# Reading a nanobody interface on a plasmid stabilization system protein

The surface covered by this nanobody is a largely helical patch of a plasmid stabilization system protein from Hyphomicrobiales, where charged side chains lie among nonpolar ones. The binder, a VHH of 123 residues, meets it with the loops CDR1, CDR2 and CDR3. Every structure and binding outcome here is computed rather than measured.

Target sequence: MKYTVLFSDDAEEDVAELLEYLVPAAGEKVAKRYVDRLIDYCYSFETFPERGVFSNKRPGLRLVGYRRKATIAFQVKGDVVVIARIFHRGRNIDFGDASSDLD

Starting binder: EVQLLESGGGEVQPGGSLRLSCAASGFLFEYYAMSWYRQAPGKQREWVSTIRLSGQTEYAESVKGRFTISRDNAKNTLYLQMSSLRAEDTAVYYCAKPASQSFPRDPDSVAYWGQGTLVTVKP

Modelled complex:
């Protein structure tokens, strides 16, 4: 079965912010390669999306690590996978209330 | 510096078609949502369509089924294919880069505007 992978507005903002963080730190070439691979990994959820662990703050929300530097928050809704947030290393996971929902 | 340059406007008869282009430079185009807005004479500037980095598209109800937004990331170019044009589509059309990926529909949230290209649909 093949799922449709969609990015939320917040996840797209997270990608832009990550890119803007990485360019000065590692240069455009390295930053673009890392971000492109992260995006490709998110799209791999089109098959076998039931990975990672469930968050205790939001029903159905899953968390999965990427290369030990990022956490991808996502939900599987029917045949759609929604990428909800992408958190980079050193950032708390924020679902709009409190940061106490840390892994 | 961020620059947005629209082209492709002109006069058409009702039911006609036009393709607008926007050449973008000064930023990593492929990672940002891009939008089209329009402003008819005497009216407020209004959102028309958005395409996101993922390729997802959204349209104002007034243009759904008639307009298609697309992008060519290799050429840093945004497009709007307009079909079944009506007199009420007459406006100056603007390419826009939103300040935030979360609010692509609010003209007050646009960071950069193009100069605009005029589309006139004859009555």
């Amino acid at each position: 079965m093949k799922y449709t992978v969609l990015f939320s507005d917040d996840a797209e903002e997270d990608v832009a912010e990550l890119l803007e963080y990485l360019v000065p730190a590692a240069g455009e070439k390295v930053a673009k390669r890392y971000v492109d691979r992260l995006i490709d990994y998110c799209y791999s959820f089109e098959t076998f999306p039931e990975r990672g662990v469930f968050s205790n703050k939001r029903p159905g929300l899953r968390l999965v690590g990427y290369r030990r530097k990022a956490t991808i928050a996502f939900q599987v809704k029917g045949d759609v996978v929604v990428i909800a947030r992408i958190f980079h290393r050193g950032r708390n996971i924020d679902f709009g209330d409190a940061s106490s929902d840390l892994d | 510096e961020v620059q947005l340059l629209e082209s492709g406007g002109g006069e058409v008869q009702p039911g006609g078609s036009l393709r607008l282009s926007c050449a973008a430079s000064g930023f990593l185009f492929e990672y940002y949502a891009m939008s089209w807005y329009r402003q008819a004479p005497g009216k407020q500037r209004e959102w028309v369509s958005t395409i996101r980095l993922s390729g997802q598209t959204e349209y104002a109800e007034s243009v759904k089924g008639r307009f298609t937004i697309s992008r060519d990331n290799a050429k840093n170019t945004l497009y709007l294919q307009m079909s079944s044009l009506r007199a009420e589509d007459t406006a100056v059309y603007y390419c826009a880069k939103p300040a935030s990926q979360s609010f692509p529909r609010d003209p007050d949230s646009v960071a950069y505007w193009g100069q605009g290209t005029l589309v006139t649909v004859k009555p």

Numbering runs sequentially along each chain, without an antibody scheme. Each mutant is built on and compared with the incumbent, the best design so far.

## CDR3 and the outer edge of CDR1

Could S102R boost the binder's predicted affinity for the target?

Prediction: Yes, it likely boosts binding greatly, and this mutant becomes the incumbent. In CDR3, Ser102 only grazes the target's Asp9, Asp10 and Glu13. Arg102 lies against Asp9 and Glu13 and forms salt bridges with Asp10 and Glu13. A long, positive side chain appears to suit this acidic cluster, despite the target's Arg85 nearby. CDR1 also gains packing against the target's Glu20 and Lys32.

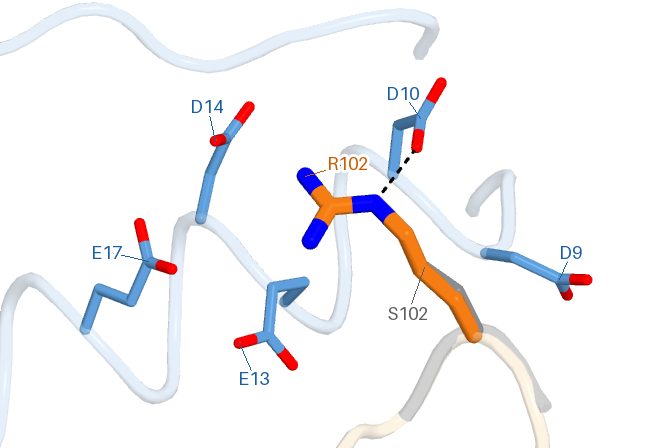
S102R is shown with the old side chain in gray, the new one in orange, and target residues including Asp9, Asp10 and Glu13 in blue. In every panel, a dashed line is a polar contact in that particular model; the text counts only contacts that most of the models share.

Would L28W with R102Y make the binder better?

Prediction: Probably not; it looks far worse, and the incumbent stays. The binder's Leu28, in CDR1, rests on the target's Leu19, Glu28 and Lys32, while the binder's Arg102 supplies salt bridges. The mutant cannot be placed reliably, so its contacts are unknown. Lost charge or added bulk could be responsible.

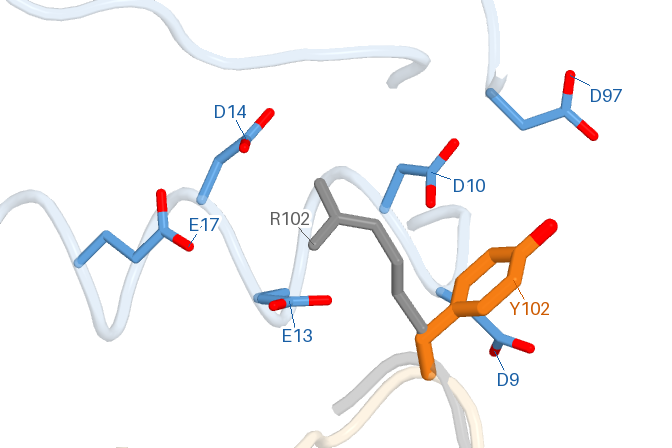
R102Y is shown with the target's Asp9, Asp10 and Glu13.

Which is predicted to bind more tightly, the L28F mutant or the incumbent?

Prediction: The incumbent. The binder's Phe28 keeps leucine's contacts with the target's Leu19, Glu28 and Lys32 and also reaches Val23, but the binder's Tyr32 stops packing against the target's Glu20. The ring may shift the loop slightly. Touching more of the target need not mean fitting it better.

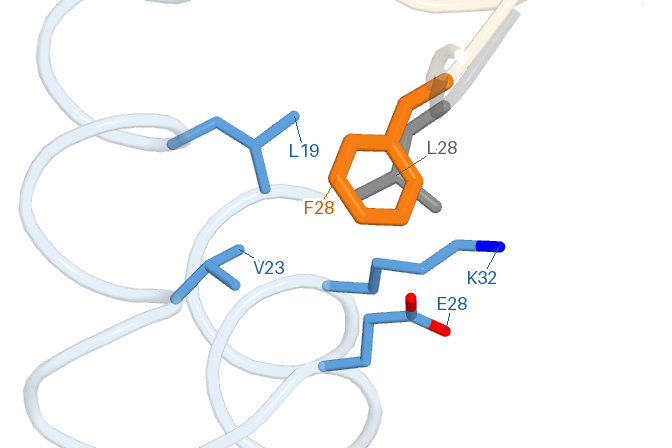
L28F is shown with the target's Leu19, Val23, Glu28 and Lys32.

Is L28P an upgrade?

Prediction: No, a large downgrade, and the binder keeps Leu28. Leucine covers the target's Leu19, Glu28 and Lys32, whereas the proline mutant yields no trustworthy arrangement of the complex. Proline has less reach and restricts the backbone, so it may cost both packing and loop shape.

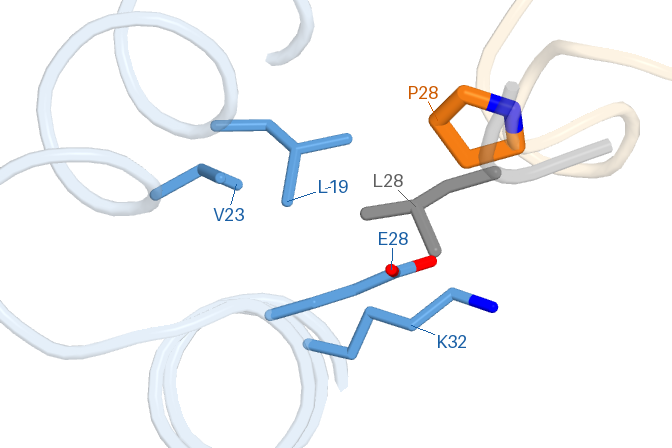
L28P is shown with the target's Leu19, Val23, Glu28 and Lys32.

## The CDR1 tyrosines and the target's helices

What does Y32F do to predicted binding?

Prediction: It impairs binding, so the edit is dropped. The binder's Tyr32 lies against the target's Ala16 and Glu20 and hydrogen-bonds to Glu20. Phe32 contacts the target's Ala16 and Leu19 but loses Glu20. Since the edit removes only a hydroxyl, that hydrogen bond is probably worth keeping.

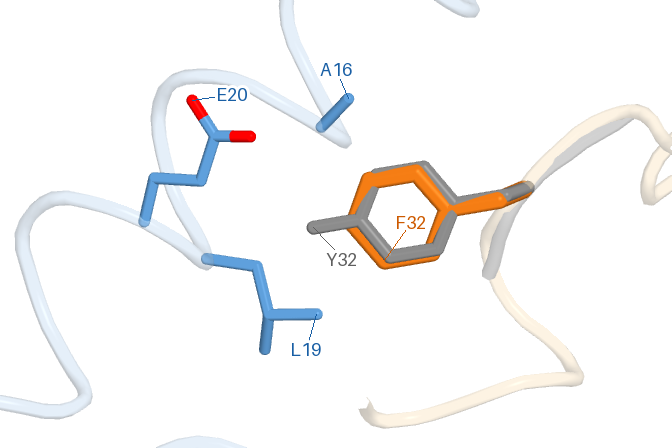
Y32F is shown with the target's Ala16, Leu19 and Glu20.

In the computational model, does Y31V with L53F tighten or loosen the complex?

Prediction: It loosens the complex greatly, and neither edit is kept. The binder's Tyr31 spreads across the target's Leu19, Lys32, Val35, Asp36 and Ile39 and hydrogen-bonds to Asp36. Leu53, in CDR2, leans on the target's Glu12. No dependable placement emerges for the mutant. Valine probably cannot fill tyrosine's space, although phenylalanine may share the blame.

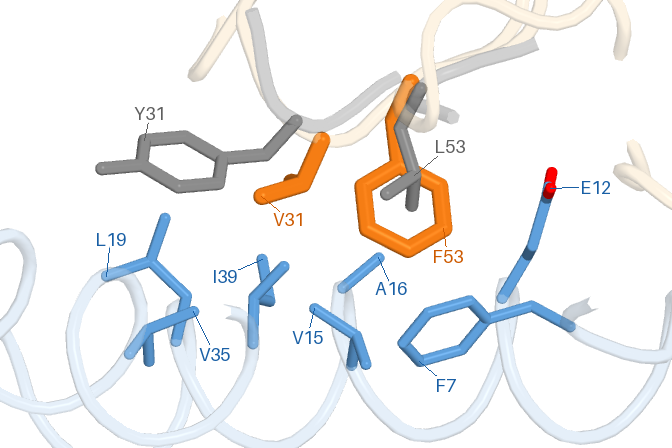
Y31V and L53F are shown with target residues including Glu12, Leu19, Val35 and Ile39.

Could Y31L with L53F boost predicted affinity?

Prediction: No, it likely reduces binding sharply, and the incumbent stands. Again the model cannot settle on a complex. Leucine is larger than valine but still lacks the ring and hydroxyl with which the binder's Tyr31 engages the target's Asp36 and its neighbours. Because this mutant also carries L53F, the effect of position 31 is not isolated.

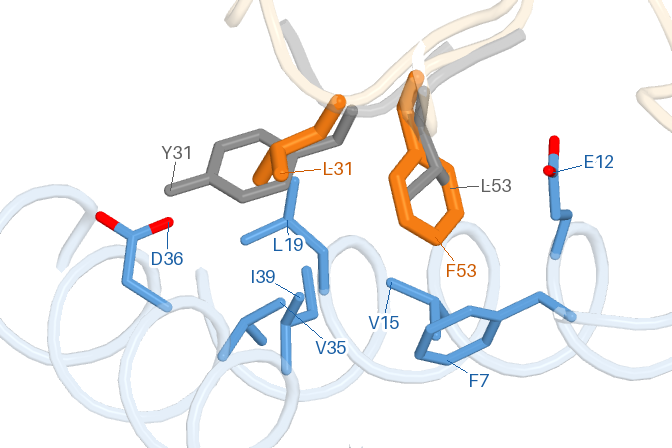
Y31L and L53F are shown with target residues including Glu12, Leu19, Val35 and Asp36.

## CDR2 around the target's Phe7 and Glu12

Would R52S with Q56R make the binder better?

Prediction: Probably, yes, and both edits enter the incumbent. Beforehand, the binder's Arg52 forms salt bridges with the target's Asp9 and Glu12, while its Gln56 scarcely reaches the target's Leu6 and Phe7. Now Arg56 takes over those bridges and hydrogen-bonds to the Phe7 backbone, and the binder's Ser52 hydrogen-bonds to Glu12.

The binder's Leu53 and Ser54 also gain backbone hydrogen bonds to Glu12, and Ser54 settles against Phe7. Moving the arginine along the loop seems to let CDR2 sit closer, though neither edit can be credited alone.

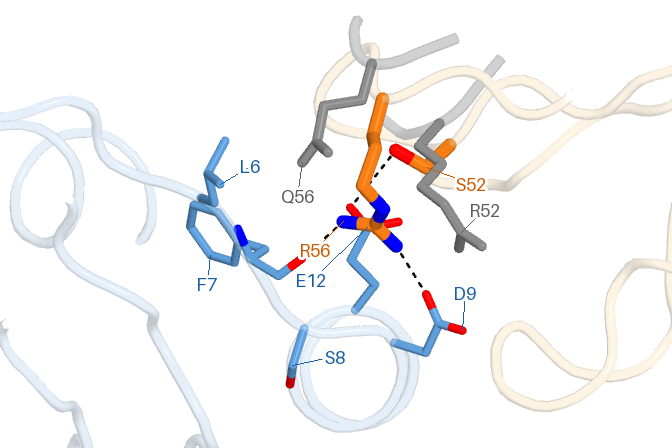
R52S and Q56R are shown with target residues including Phe7, Asp9 and Glu12.

Which is expected to bind more tightly, the mutant carrying S54I and R56N or the incumbent?

Prediction: The incumbent does. The binder's Ile54 touches the target's Phe7 and Glu12 but lacks serine's hydrogen bonds to Glu12. The binder's Asn56 only brushes Glu12, giving up arginine's salt bridges and its bond to the Phe7 backbone. Nonpolar contact seems a poor substitute for this polar network.

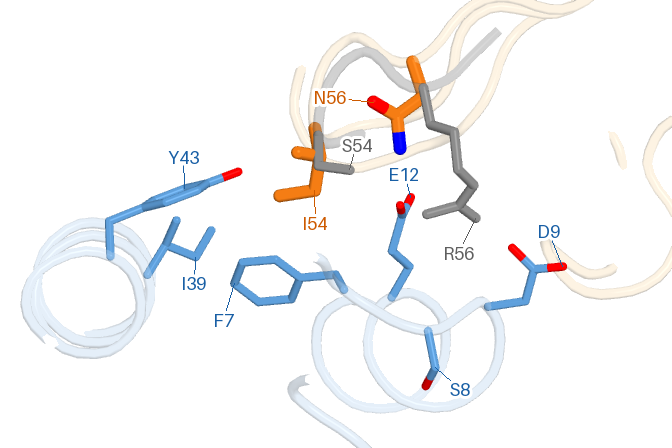
S54I and R56N are shown with target residues including Phe7, Asp9 and Glu12.

## The helical face between CDR1 and CDR2

Is L28Y an upgrade?

Prediction: No, a downgrade, so Leu28 stays. In this incumbent, the binder's Leu28 contacts the target's Leu19 and Lys32. Tyrosine adds the target's Val23 and Glu28, so the contacts alone do not explain the loss. The similar result with phenylalanine suggests that a ring fits poorly here.

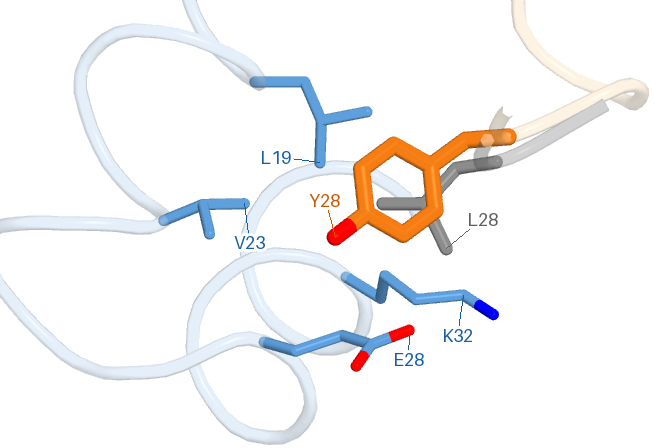
L28Y is shown with the target's Leu19, Val23, Glu28 and Lys32.

What do Y32K and S54M together do to predicted binding?

Prediction: They impair it, and the incumbent remains. The binder's Lys32 forms a salt bridge with the target's Glu20 but loses tyrosine's packing against Ala16 and Glu20. The binder's Met54 contacts the target's Phe7, Glu12 and Ile39, keeping the backbone hydrogen bond to Glu12 but losing the side-chain one. The new contacts apparently fail to repay the loss of the tyrosine ring, the serine hydroxyl, or both.

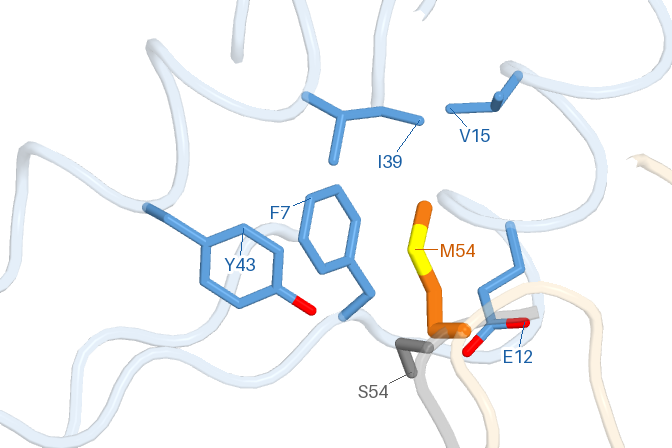
S54M is shown with target residues including Phe7, Glu12 and Ile39.

Does Y31L with S54D tighten or loosen the modelled complex?

Prediction: It loosens the complex greatly, and both edits are discarded. The binder sits differently: its Leu31 meets the target's Ala73, Arg85 and Phe95, with a backbone hydrogen bond to Arg85, and its Asp54 meets the target's Ile93. At the original site, leucine would forfeit tyrosine's bond to the target's Asp36, and aspartate would bring negative charge beside the target's Glu12. Either could drive the move.

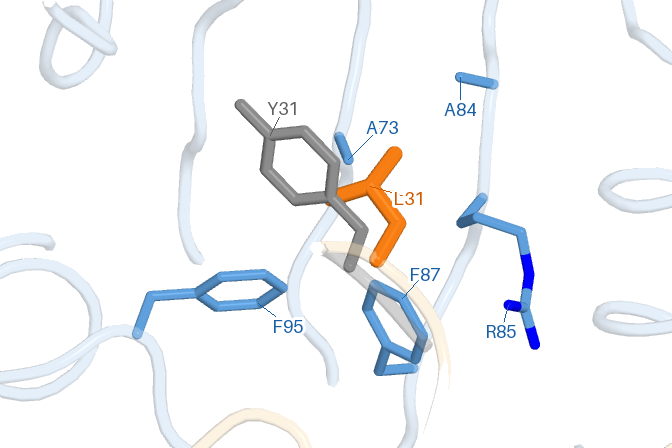
Y31L is shown with the old binder laid onto the new pose, near the target's Ala73, Arg85 and Phe95.

Could L53M with F103G boost predicted affinity?

Prediction: Yes, it likely boosts binding, and both edits carry forward. The binder's Leu53 rests only on the target's Glu12. Met53 keeps that contact and its backbone hydrogen bond while reaching the target's Phe7, Val15 and Ile39, a nonpolar patch that plausibly suits its flexible chain.

In CDR3, Phe103 has no consistent target contact, and Gly103 just skims the target's Asp9, against which the binder's Arg102 regains packing. The contacts point toward methionine, but the edits are not tested separately.

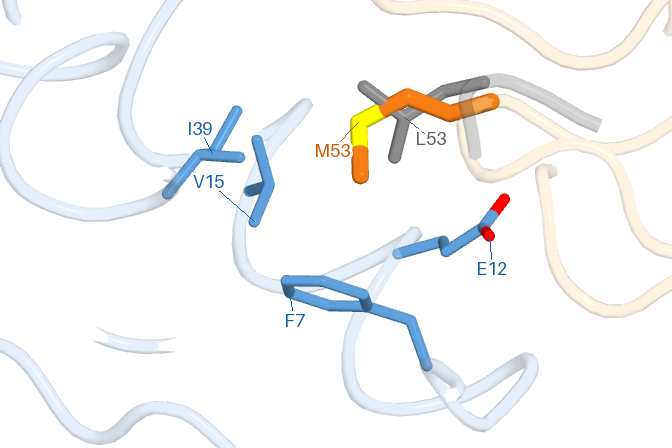
L53M is shown with the target's Phe7, Glu12, Val15 and Ile39.

## CDR1 around the target's Lys32

Would L28P make the present incumbent better?

Prediction: Probably not; it looks worse and is not kept. The binder's Pro28 retains contact with the target's Leu19 but loses Glu28 and Lys32. The binder's Glu30 also loses its salt bridge to that lysine, and the binder's Tyr32 comes off Leu19. The penalty is milder than in the earlier background, but proline seems to disturb its neighbours in the loop.

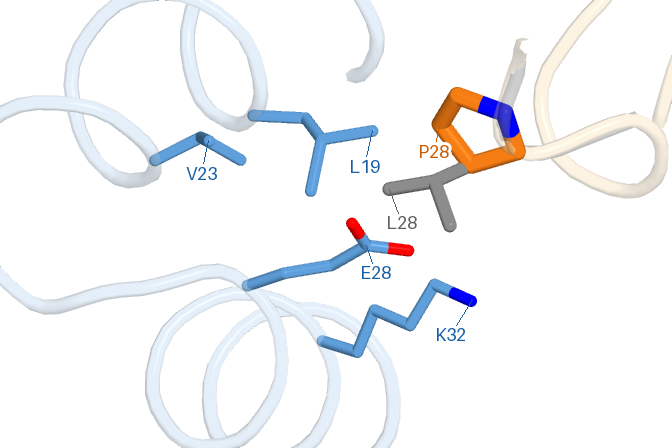
L28P is shown beside the target's Leu19, Val23, Glu28 and Lys32.

Which is predicted to bind more tightly, the E30W mutant or the incumbent?

Prediction: The incumbent, by a wide margin. The binder's Glu30 pairs with the target's Lys32, although it also lies near the like-charged Asp36. Trp30 finds no lasting contact with the target. Relieving that possible repulsion apparently does not compensate for exchanging a salt bridge for a bulky, unengaged ring.

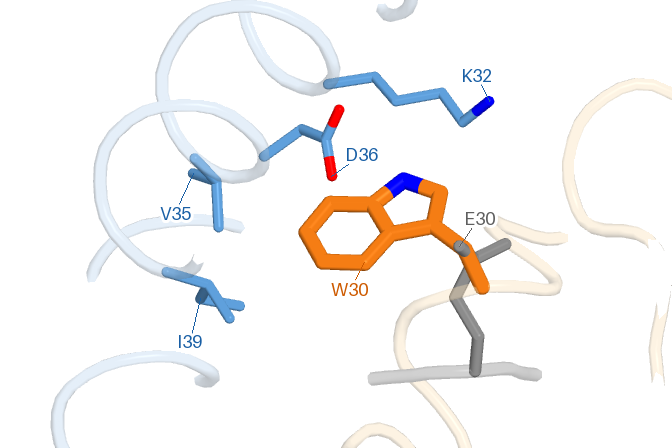
E30W is shown with the target's Lys32, Val35, Asp36 and Ile39.

Is L28K with S54V an upgrade?

Prediction: No, a large downgrade, and the incumbent holds. The binder shifts to another placement, where its Lys28 hardly meets the target's Glu20 and its Val54 lies against the target's Lys32 and Asp36. Leucine's packing on the target's Leu19 and serine's bonds to the target's Glu12 are gone, and either loss could underlie the result.

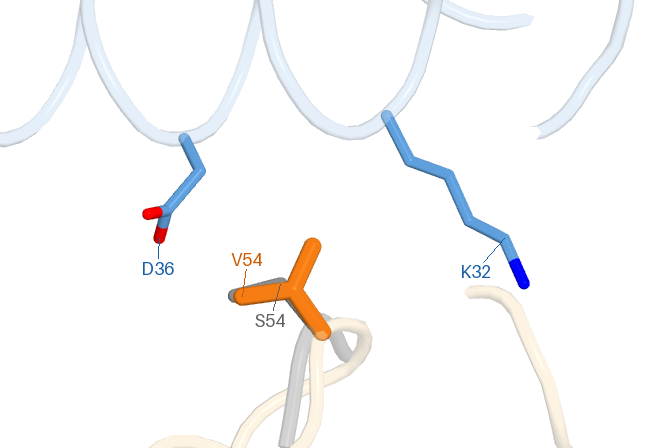
S54V is shown with the old binder laid onto the new pose, near the target's Lys32 and Asp36.

## The whole interface

The best design of the series carries R52S, L53M, Q56R, S102R and F103G. It is predicted to bind far better than the start, and its interface is modelled with confidence.

Final binder: EVQLLESGGGEVQPGGSLRLSCAASGFLFEYYAMSWYRQAPGKQREWVSTISMSGRTEYAESVKGRFTISRDNAKNTLYLQMSSLRAEDTAVYYCAKPASQRGPRDPDSVAYWGQGTLVTVKP

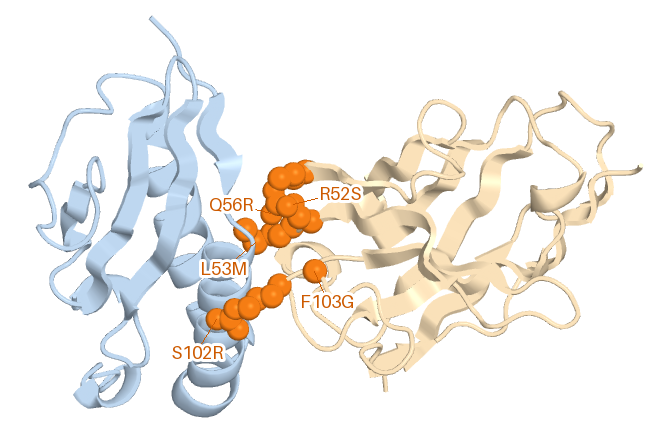
The final complex is shown with the target in pale blue, the binder in pale orange, and side chains that differ from the start as orange spheres.

Against the target's acidic stretch from Asp9 to Glu13, the predictions favor long, positive side chains at binder positions 56 and 102. They favor small hydrogen-bonding residues at 52 and 54 for the target's Glu12, and flexible, nonpolar methionine at 53, tested only alongside Gly103, for the target's Phe7, Val15 and Ile39. The binder's Ser100 and Gln101 also engage the target's Glu13, though neither is varied.

In CDR1, they favor aliphatic leucine at 28, an acid at 30 facing the target's Lys32, and tyrosines at 31 and 32, which combine packing with hydrogen bonds to the target's Asp36 and Glu20. They disfavor rings or proline at 28, tryptophan at 30 and loss of the hydroxyl at 32. Replacing the binder's Tyr31 or Ser54 also looks risky, although that evidence comes entirely from paired edits.